Side-chain replacements in a minibinder against a Nocardioides 4'-phosphopantetheinyl transferase family protein

Target sequence: MQPVVRFERVSGPGDLARLSEVERARHARLRSPEARDAYVAAHLLVRDVLGELAGEPLGIAQRCDDCGKDDHGAPYVDGRADLFVSLSHSHDWVAAMAAGAPCGIDVQVVSNVPDRALTERELDAAGDDQVLRNRLWARKEALIKAGAARLDDLGTLDVLAPRSGLDDWNGPDPHVVGAWAVLG

Starting binder, 69 residues: MTKREKLKRMLTELFDAGAIGEKVMIYGIGEMTPDEILASPDLDFYIFILYHAMNDNDLDKSPYNIDED

Here is the predicted structure of the unmutated complex.
């Protein structure tokens, strides 16, 4: 099953009517217009890519593995344990994917990634190049979201070299990077 | 707002949202308490980690921009 992967720029307020009651309540609690628009865009995009993968519209829900609440956390496909989704947002960029195996996606508007987020080898290669630092961070986040790595392993998780099931996204803006991963 | 003030606000918002509890999983380190985080000399690293945690939990991270502004 070929994953459906999409990165896009937020183009305005999205259709709140397509979101669940839980999602609309969460959206209403956000204060920043940028955060509100990105939330809606990401949660609509994941539905679009999931519907494309499945050939039919399907619902999504969330669950926080730490606290058990359903108004945030990792998205999942209600009633379809064979389908997996992931979403991400950074400023006015959003990303989502759907796959037949565990997956993770991350988009990053370039920011300051500190040394401690990278391995020694990654630091040696990247130096002060924040575009490369953010690419490495996005790769790590995609793997962690997919379940391929644990976040407490940041100092030993090395993503400098290519690896199976992990891909970069390169968009029209050189200061926006992304990555996505599919296990299996 | 000082870096320590930013970090304290970020921890409060994450706690209020239910995204963290008495202990916070800090990437590459393990579990820490908010007091341990606030006492740390490396505030930039913790701001970076919590910025992404806020983002992942659909919280408004814009006041805590980790870049020049």
């Amino acid at each position: 099953m070929q994953p459906v992967v999409r990165f896009e720029r937020v183009s305005g307020p999205g259709d709140l009517a397509r979101l669940s009651e839980v999602e609309r309540a969460r959206h209403a609690r956000l204060r920043s217009p940028e955060a509100r628009d990105a939330y809606v865009a990401a949660h609509l995009l994941v539905r679009d890519v999931l519907g494309e993968l499945a050939g039919e519209p399907l619902g999504i829900a969330q669950r926080c593995d730490d606290c058990g609440k359903d108004d945030h956390g990792a998205p999942y496909v209600d009633g379809r344990a064979d389908l997996f989704v992931s979403l991400s947002h950074s400023h006015d960029w959003v990303a989502a994917m759907a796959a037949g195996a565990p997956c993770g996606i991350d988009v990053q508007v370039v920011s300051n990634v500190p040394d401690r987020a990278l391995t020694e080898r990654e630091l040696d290669a990247a130096g002060d190049d924040q575009v490369l630092r953010n690419r490495l961070w996005a790769r790590k986040e995609a793997l962690i979201k997919a379940g391929a790595a644990r976040l407490d392993d940041l100092g030993t998780l090395d993503v400098l070299a290519p690896r199976s099931g992990l891909d970069d996204w390169n968009g029209p803006d050189p200061h926006v990077v992304g990555a996505w991963a599919v296990l299996g | 707002m000082t870096k320590r003030e930013k970090l304290k606000r970020m921890l409060t918002e994450l706690f209020d949202a239910g995204a963290i509890g008495e202990k916070v999983m800090i990437y590459g380190i393990g579990e820490m308490t908010p007091d341990e985080i606030l006492a740390s000399p490396d505030l930039d690293f913790y701001i970076f980690i919590l910025y992404h945690a806020m983002n992942d939990n659909d919280l408004d991270k814009s006041p805590y921009n980790i870049d020049e502004d």

The starting binder's third helix and several loops meet a mixed surface on the target. It includes nonpolar Val113, Pro114, Trp137, Leu151 and Leu154, charged Arg26, Arg116 and Glu141, and polar His72, His89, Ser111 and Asn112. All structures and effects on binding described here come from computation, not experiment. Each mutant is compared with its parent, the best design so far, and replacements always refer to the binder.

1. The first mutant, p.Asp42Arg with p.Asn55His, gives a large predicted loss. In the parent, loop residue Asp42 forms a salt bridge with target Arg116, and Asn55 in helix 3 hydrogen-bonds to target His89. The mutant cannot be placed reliably. Repulsion between the two arginines is plausible, although histidine could also disrupt the bonds to His89.

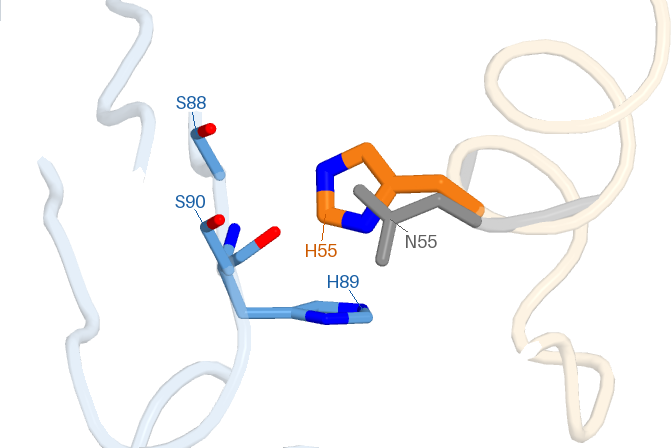
Replacement p.Asn55His near target Ser88, His89 and Ser90, with the old side chain gray, the new one orange and target residues blue. Only one of the repeated predictions is pictured each time, with dashes for its possible hydrogen bonds; the description keeps to bonds found in a majority of the models.

2. Combining p.Gly18Tyr and p.Phe45Thr is computed to be highly unfavorable. The loop glycine only grazes target Cys67, Lys69 and His72, while Phe45 in helix 3 rests on target Pro114 and Arg116. No dependable pose emerges. Tyrosine may crowd the loop, or threonine may cover too little surface.

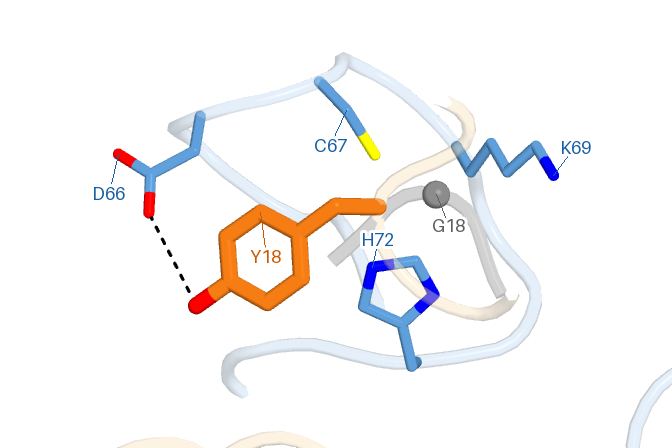
Replacement p.Gly18Tyr beside target Cys67, Lys69 and His72.

3. A predicted loss follows p.Leu59Tyr and p.Ile66Gly, both in loops. Tyr59, like leucine, only skims target Arg26 and Leu30, whereas Gly66 gives up isoleucine's packing against target Ser111. The binder shifts: Asp58 gains hydrogen bonds to target Arg26 and His43, but Asp67 also leaves Ser111. This suggests a loosened tail.

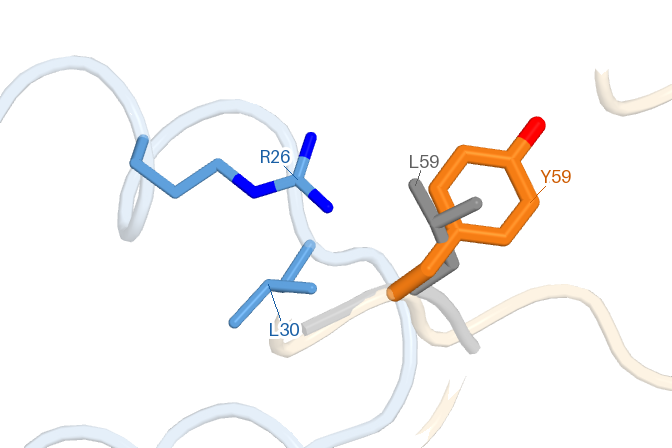
Replacement p.Leu59Tyr with target Arg26 and Leu30.

4. The helix 3 pair p.Phe48Tyr and p.Asn55Glu is computed to be strongly unfavorable, and its placement is uncertain. Parental Phe48 lies against target Val113, Pro114, Ala117 and Trp137, a nonpolar patch that may not accommodate a hydroxyl. Glutamate, longer than asparagine and charged, may instead spoil the bonding to target His89.

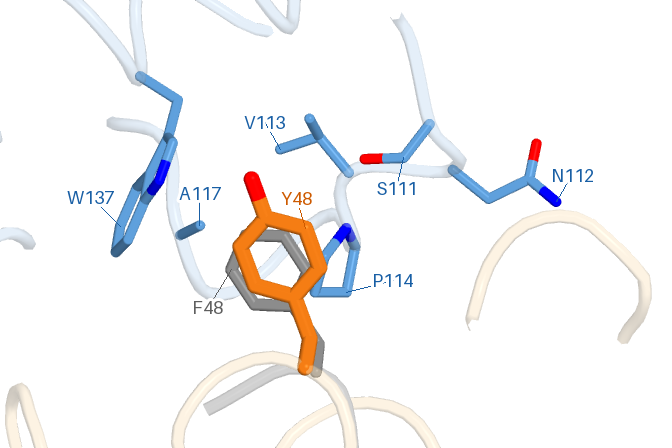
Replacement p.Phe48Tyr among target Val113, Pro114, Ala117 and Trp137.

5. With p.Phe48Pro and p.Ile66Leu, the predicted loss is large. No reliable complex is obtained. Proline removes the ring from the same nonpolar patch and probably distorts helix 3. Leucine looks the milder change, although its effect at target Ser111 is not tested alone.

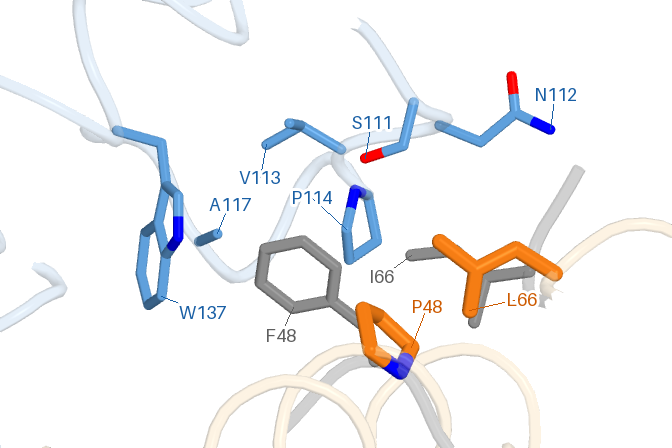
Replacements p.Phe48Pro and p.Ile66Leu with target Ser111, Val113, Pro114 and Trp137.

6. Introducing p.Gly18Met and p.Phe45Glu produces a large predicted loss. Glutamate could in principle pair with target Arg116, yet the model settles on no credible pose. As in mutant 2, removal of the Phe45 ring cannot be separated from added bulk at Gly18.

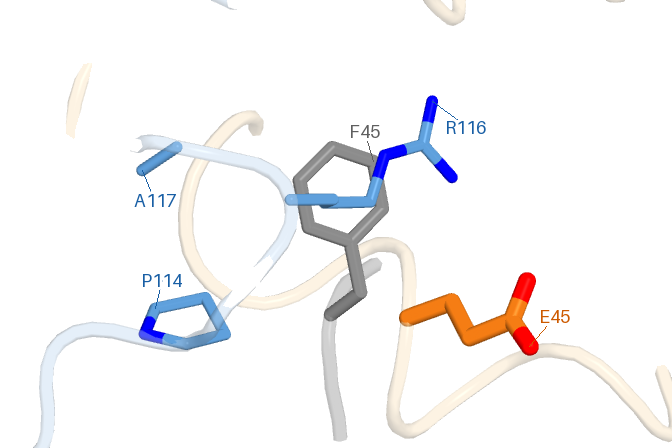
Replacement p.Phe45Glu near target Pro114, Arg116 and Ala117.

7. The loop replacements p.Tyr27Lys and p.Ile29Met produce a large predicted gain. Tyr27 packs against target Trp137, Leu151 and Leu154. Lys27 instead reaches target Glu141 for a salt bridge, lies along Ile144 and Leu151, and hydrogen-bonds through its backbone to Asp66 and Leu151. Met29 also packs on Leu151, whereas isoleucine only brushes target Arg116 and Asp152. Lysine seems suited to both the acid and its nonpolar neighbors, but the credit belongs to the pair. Although the binder loses hydrogen bonds to target Ser32 and the Asn112 side chain, this mutant becomes the parent.

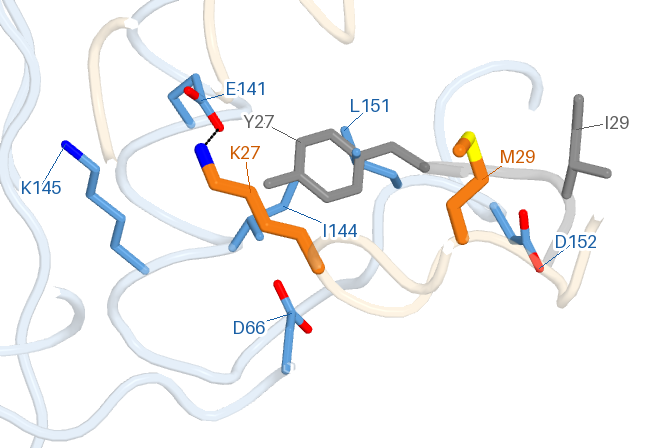
Replacements p.Tyr27Lys and p.Ile29Met with target Asp66, Glu141, Ile144 and Leu151.

8. Adding p.Ile49Phe and p.Asp58Asn is computed to be very unfavorable. Ile49 in helix 3 contacts target Leu151, and loop residue Asp58 packs on target Leu30 and Tyr39 while hydrogen-bonding to His89. With no trustworthy pose, crowding at Leu151 and loss of the negative charge both remain possible causes.

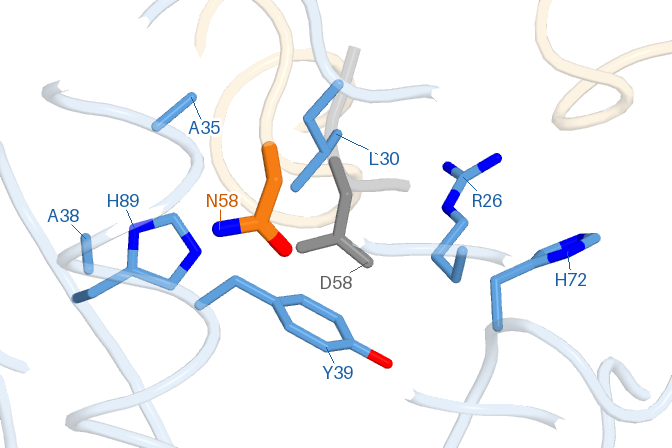
Replacement p.Asp58Asn among target Arg26, Leu30, Tyr39 and His89.

9. Predicted binding is essentially unchanged by p.Ile26Leu and p.Lys61Arg, both in loops. Leu26 touches target Leu151 more lightly than isoleucine does. Lys61 has no stable partner, and Arg61 merely grazes target Ser90. Both positions appear to tolerate these conservative changes, and the parent is retained.

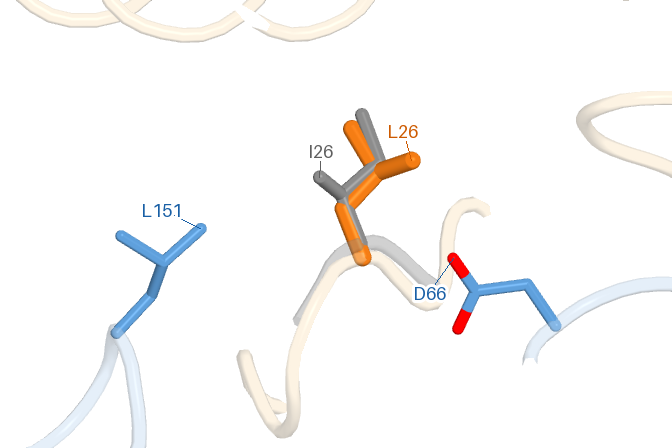
Replacement p.Ile26Leu beside target Asp66 and Leu151.

10. A large predicted loss accompanies p.Met29Ile and p.Ile66Phe. Restoring isoleucine at 29 leaves only slight contact with target Leu151, and Lys27 loses its backbone bond to that residue and its packing on target Ile144. Phe66 packs against target Ser111 and Asn112 but lacks Ile66's backbone bond to Asn112. Methionine may help seat the Lys27 loop, though the tail change confounds this reading.

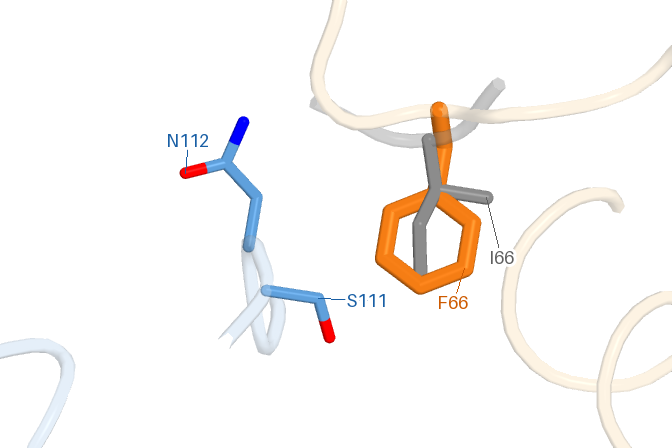
Replacement p.Ile66Phe against target Ser111 and Asn112.

11. The double valine mutant, p.Lys27Val with p.Phe45Val, is computed to be strongly unfavorable. Val27 contacts only target Lys145, forfeiting the Glu141 salt bridge and the other Lys27 contacts. Val45 keeps target Leu154 but loses Arg116. The pose shifts, and binder Tyr46 no longer hydrogen-bonds to Arg116. Valine is probably too short to reproduce either set of contacts.

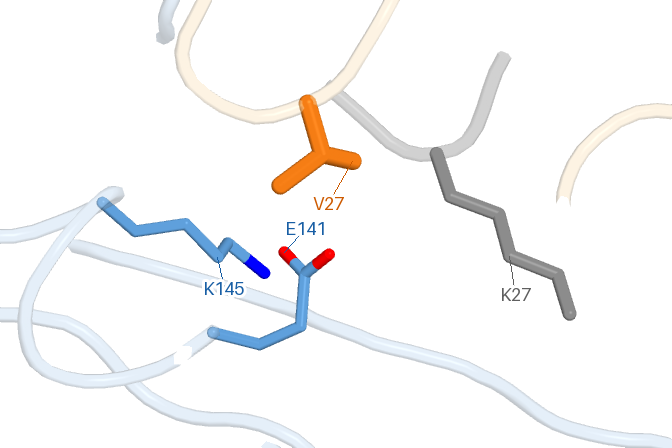
Replacement p.Lys27Val with target Glu141 and Lys145.

12. Pairing p.Asp42Arg with p.Asp67Asn gives a large predicted loss. Parental Asp67, in the tail, packs on target Ser111 and hydrogen-bonds to the Asn112 backbone. As in mutant 1, Arg42 replaces the salt-bridge partner of target Arg116 and no reliable pose results. The recurrence points to charge repulsion without isolating it.

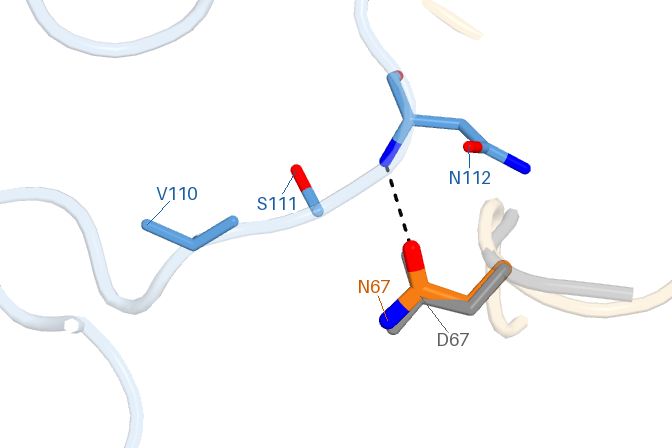
Replacement p.Asp67Asn near target Val110, Ser111 and Asn112.

13. Together, p.Gly30Ser and p.Asn57His give a predicted gain. Loop residue Ser30 keeps glycine's backbone hydrogen bond to target Asp152 and adds a second through its hydroxyl. His57 in helix 3 preserves asparagine's contacts with target Arg26 and His72. The added bond is the likelier explanation, though neither replacement is tested alone. Despite losses elsewhere, including the bond from binder Asp58 to target His89, both are carried forward in the new parent.

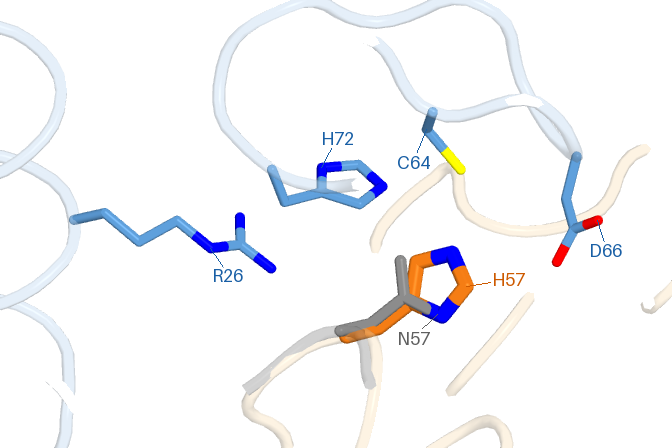
Replacement p.Asn57His with target Arg26, Asp66 and His72.

14. The loop combination p.Gly28Ala and p.Ser30Asp is computed to be highly unfavorable, with no well-defined complex. In the parent, the Gly28 backbone hydrogen-bonds to target Arg150, and Ser30 bonds to target Asp152. Aspartate would put like charges together, and alanine may restrict a backbone shape that glycine allows.

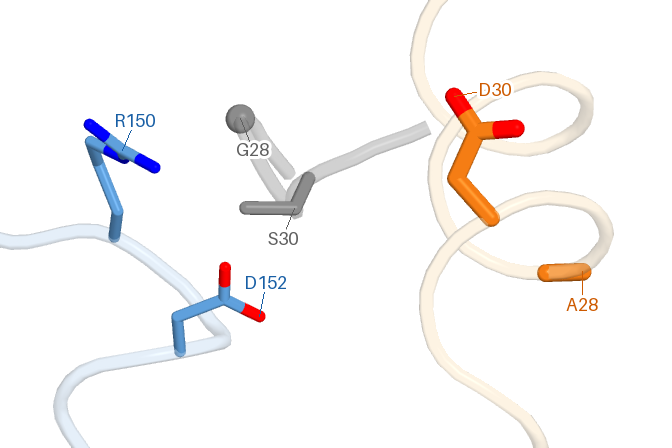
Replacements p.Gly28Ala and p.Ser30Asp with target Arg150 and Asp152.

15. In helix 3, p.Phe45Ile and p.His52Tyr cause a large predicted loss. Ile45 keeps target Arg116 but exchanges Leu154 for Ala117, and binder Tyr46 loses its bond to Arg116. Tyr52 retains histidine's packing on target Trp137 and adds a hydrogen bond to Gln108. Missing aromatic coverage at 45 may outweigh this, but the contacts do not fully explain so large an effect.

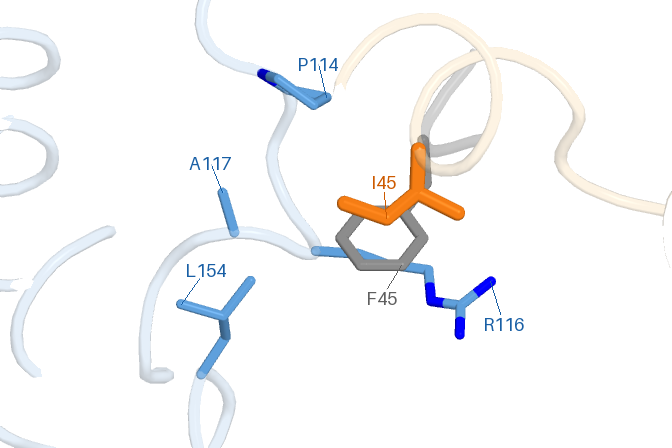
Replacement p.Phe45Ile among target Pro114, Arg116, Ala117 and Leu154.

Mutant 13 is the best design overall. It carries p.Tyr27Lys, p.Ile29Met, p.Gly30Ser and p.Asn57His, has a confidently modelled interface, and shows a large predicted gain over the start.

Final binder: MTKREKLKRMLTELFDAGAIGEKVMIKGMSEMTPDEILASPDLDFYIFILYHAMNDHDLDKSPYNIDED

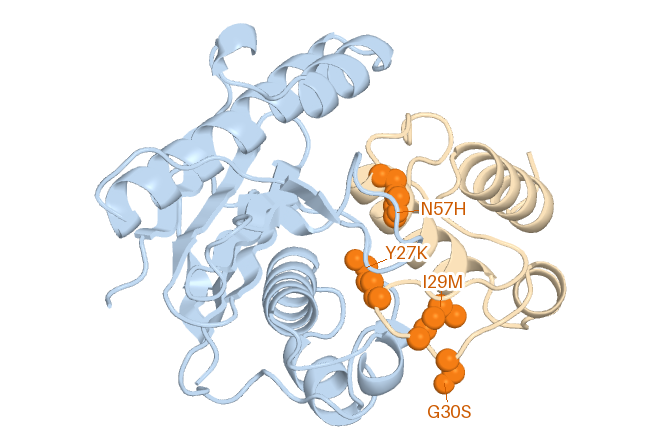
The final complex, with the target pale blue, the binder pale orange and side chains that differ from the start as orange spheres.

The predictions favor a binder loop fitted to target Glu141 and Arg150 through Asp152: a long cation at 27, glycine at 28, a flexible nonpolar chain at 29 and a small hydrogen-bond donor at 30. In helix 3, they favor phenylalanine at 45 against target Arg116 and Leu154, and at 48 against Val113, Pro114 and Trp137. Binder Asn55, His57 and Asp58 supply polar contacts to target His89, His72 and Arg26, respectively, while Ile66 and Asp67 hold the tail against target Ser111 and Asn112.

Changes to avoid, on the same computed evidence, include positive charge facing target Arg116, negative charge facing Asp152, smaller side chains at binder positions 27 and 45, and a hydroxyl or proline at 48. Because every mutant carries two replacements, these preferences for individual positions remain inferences.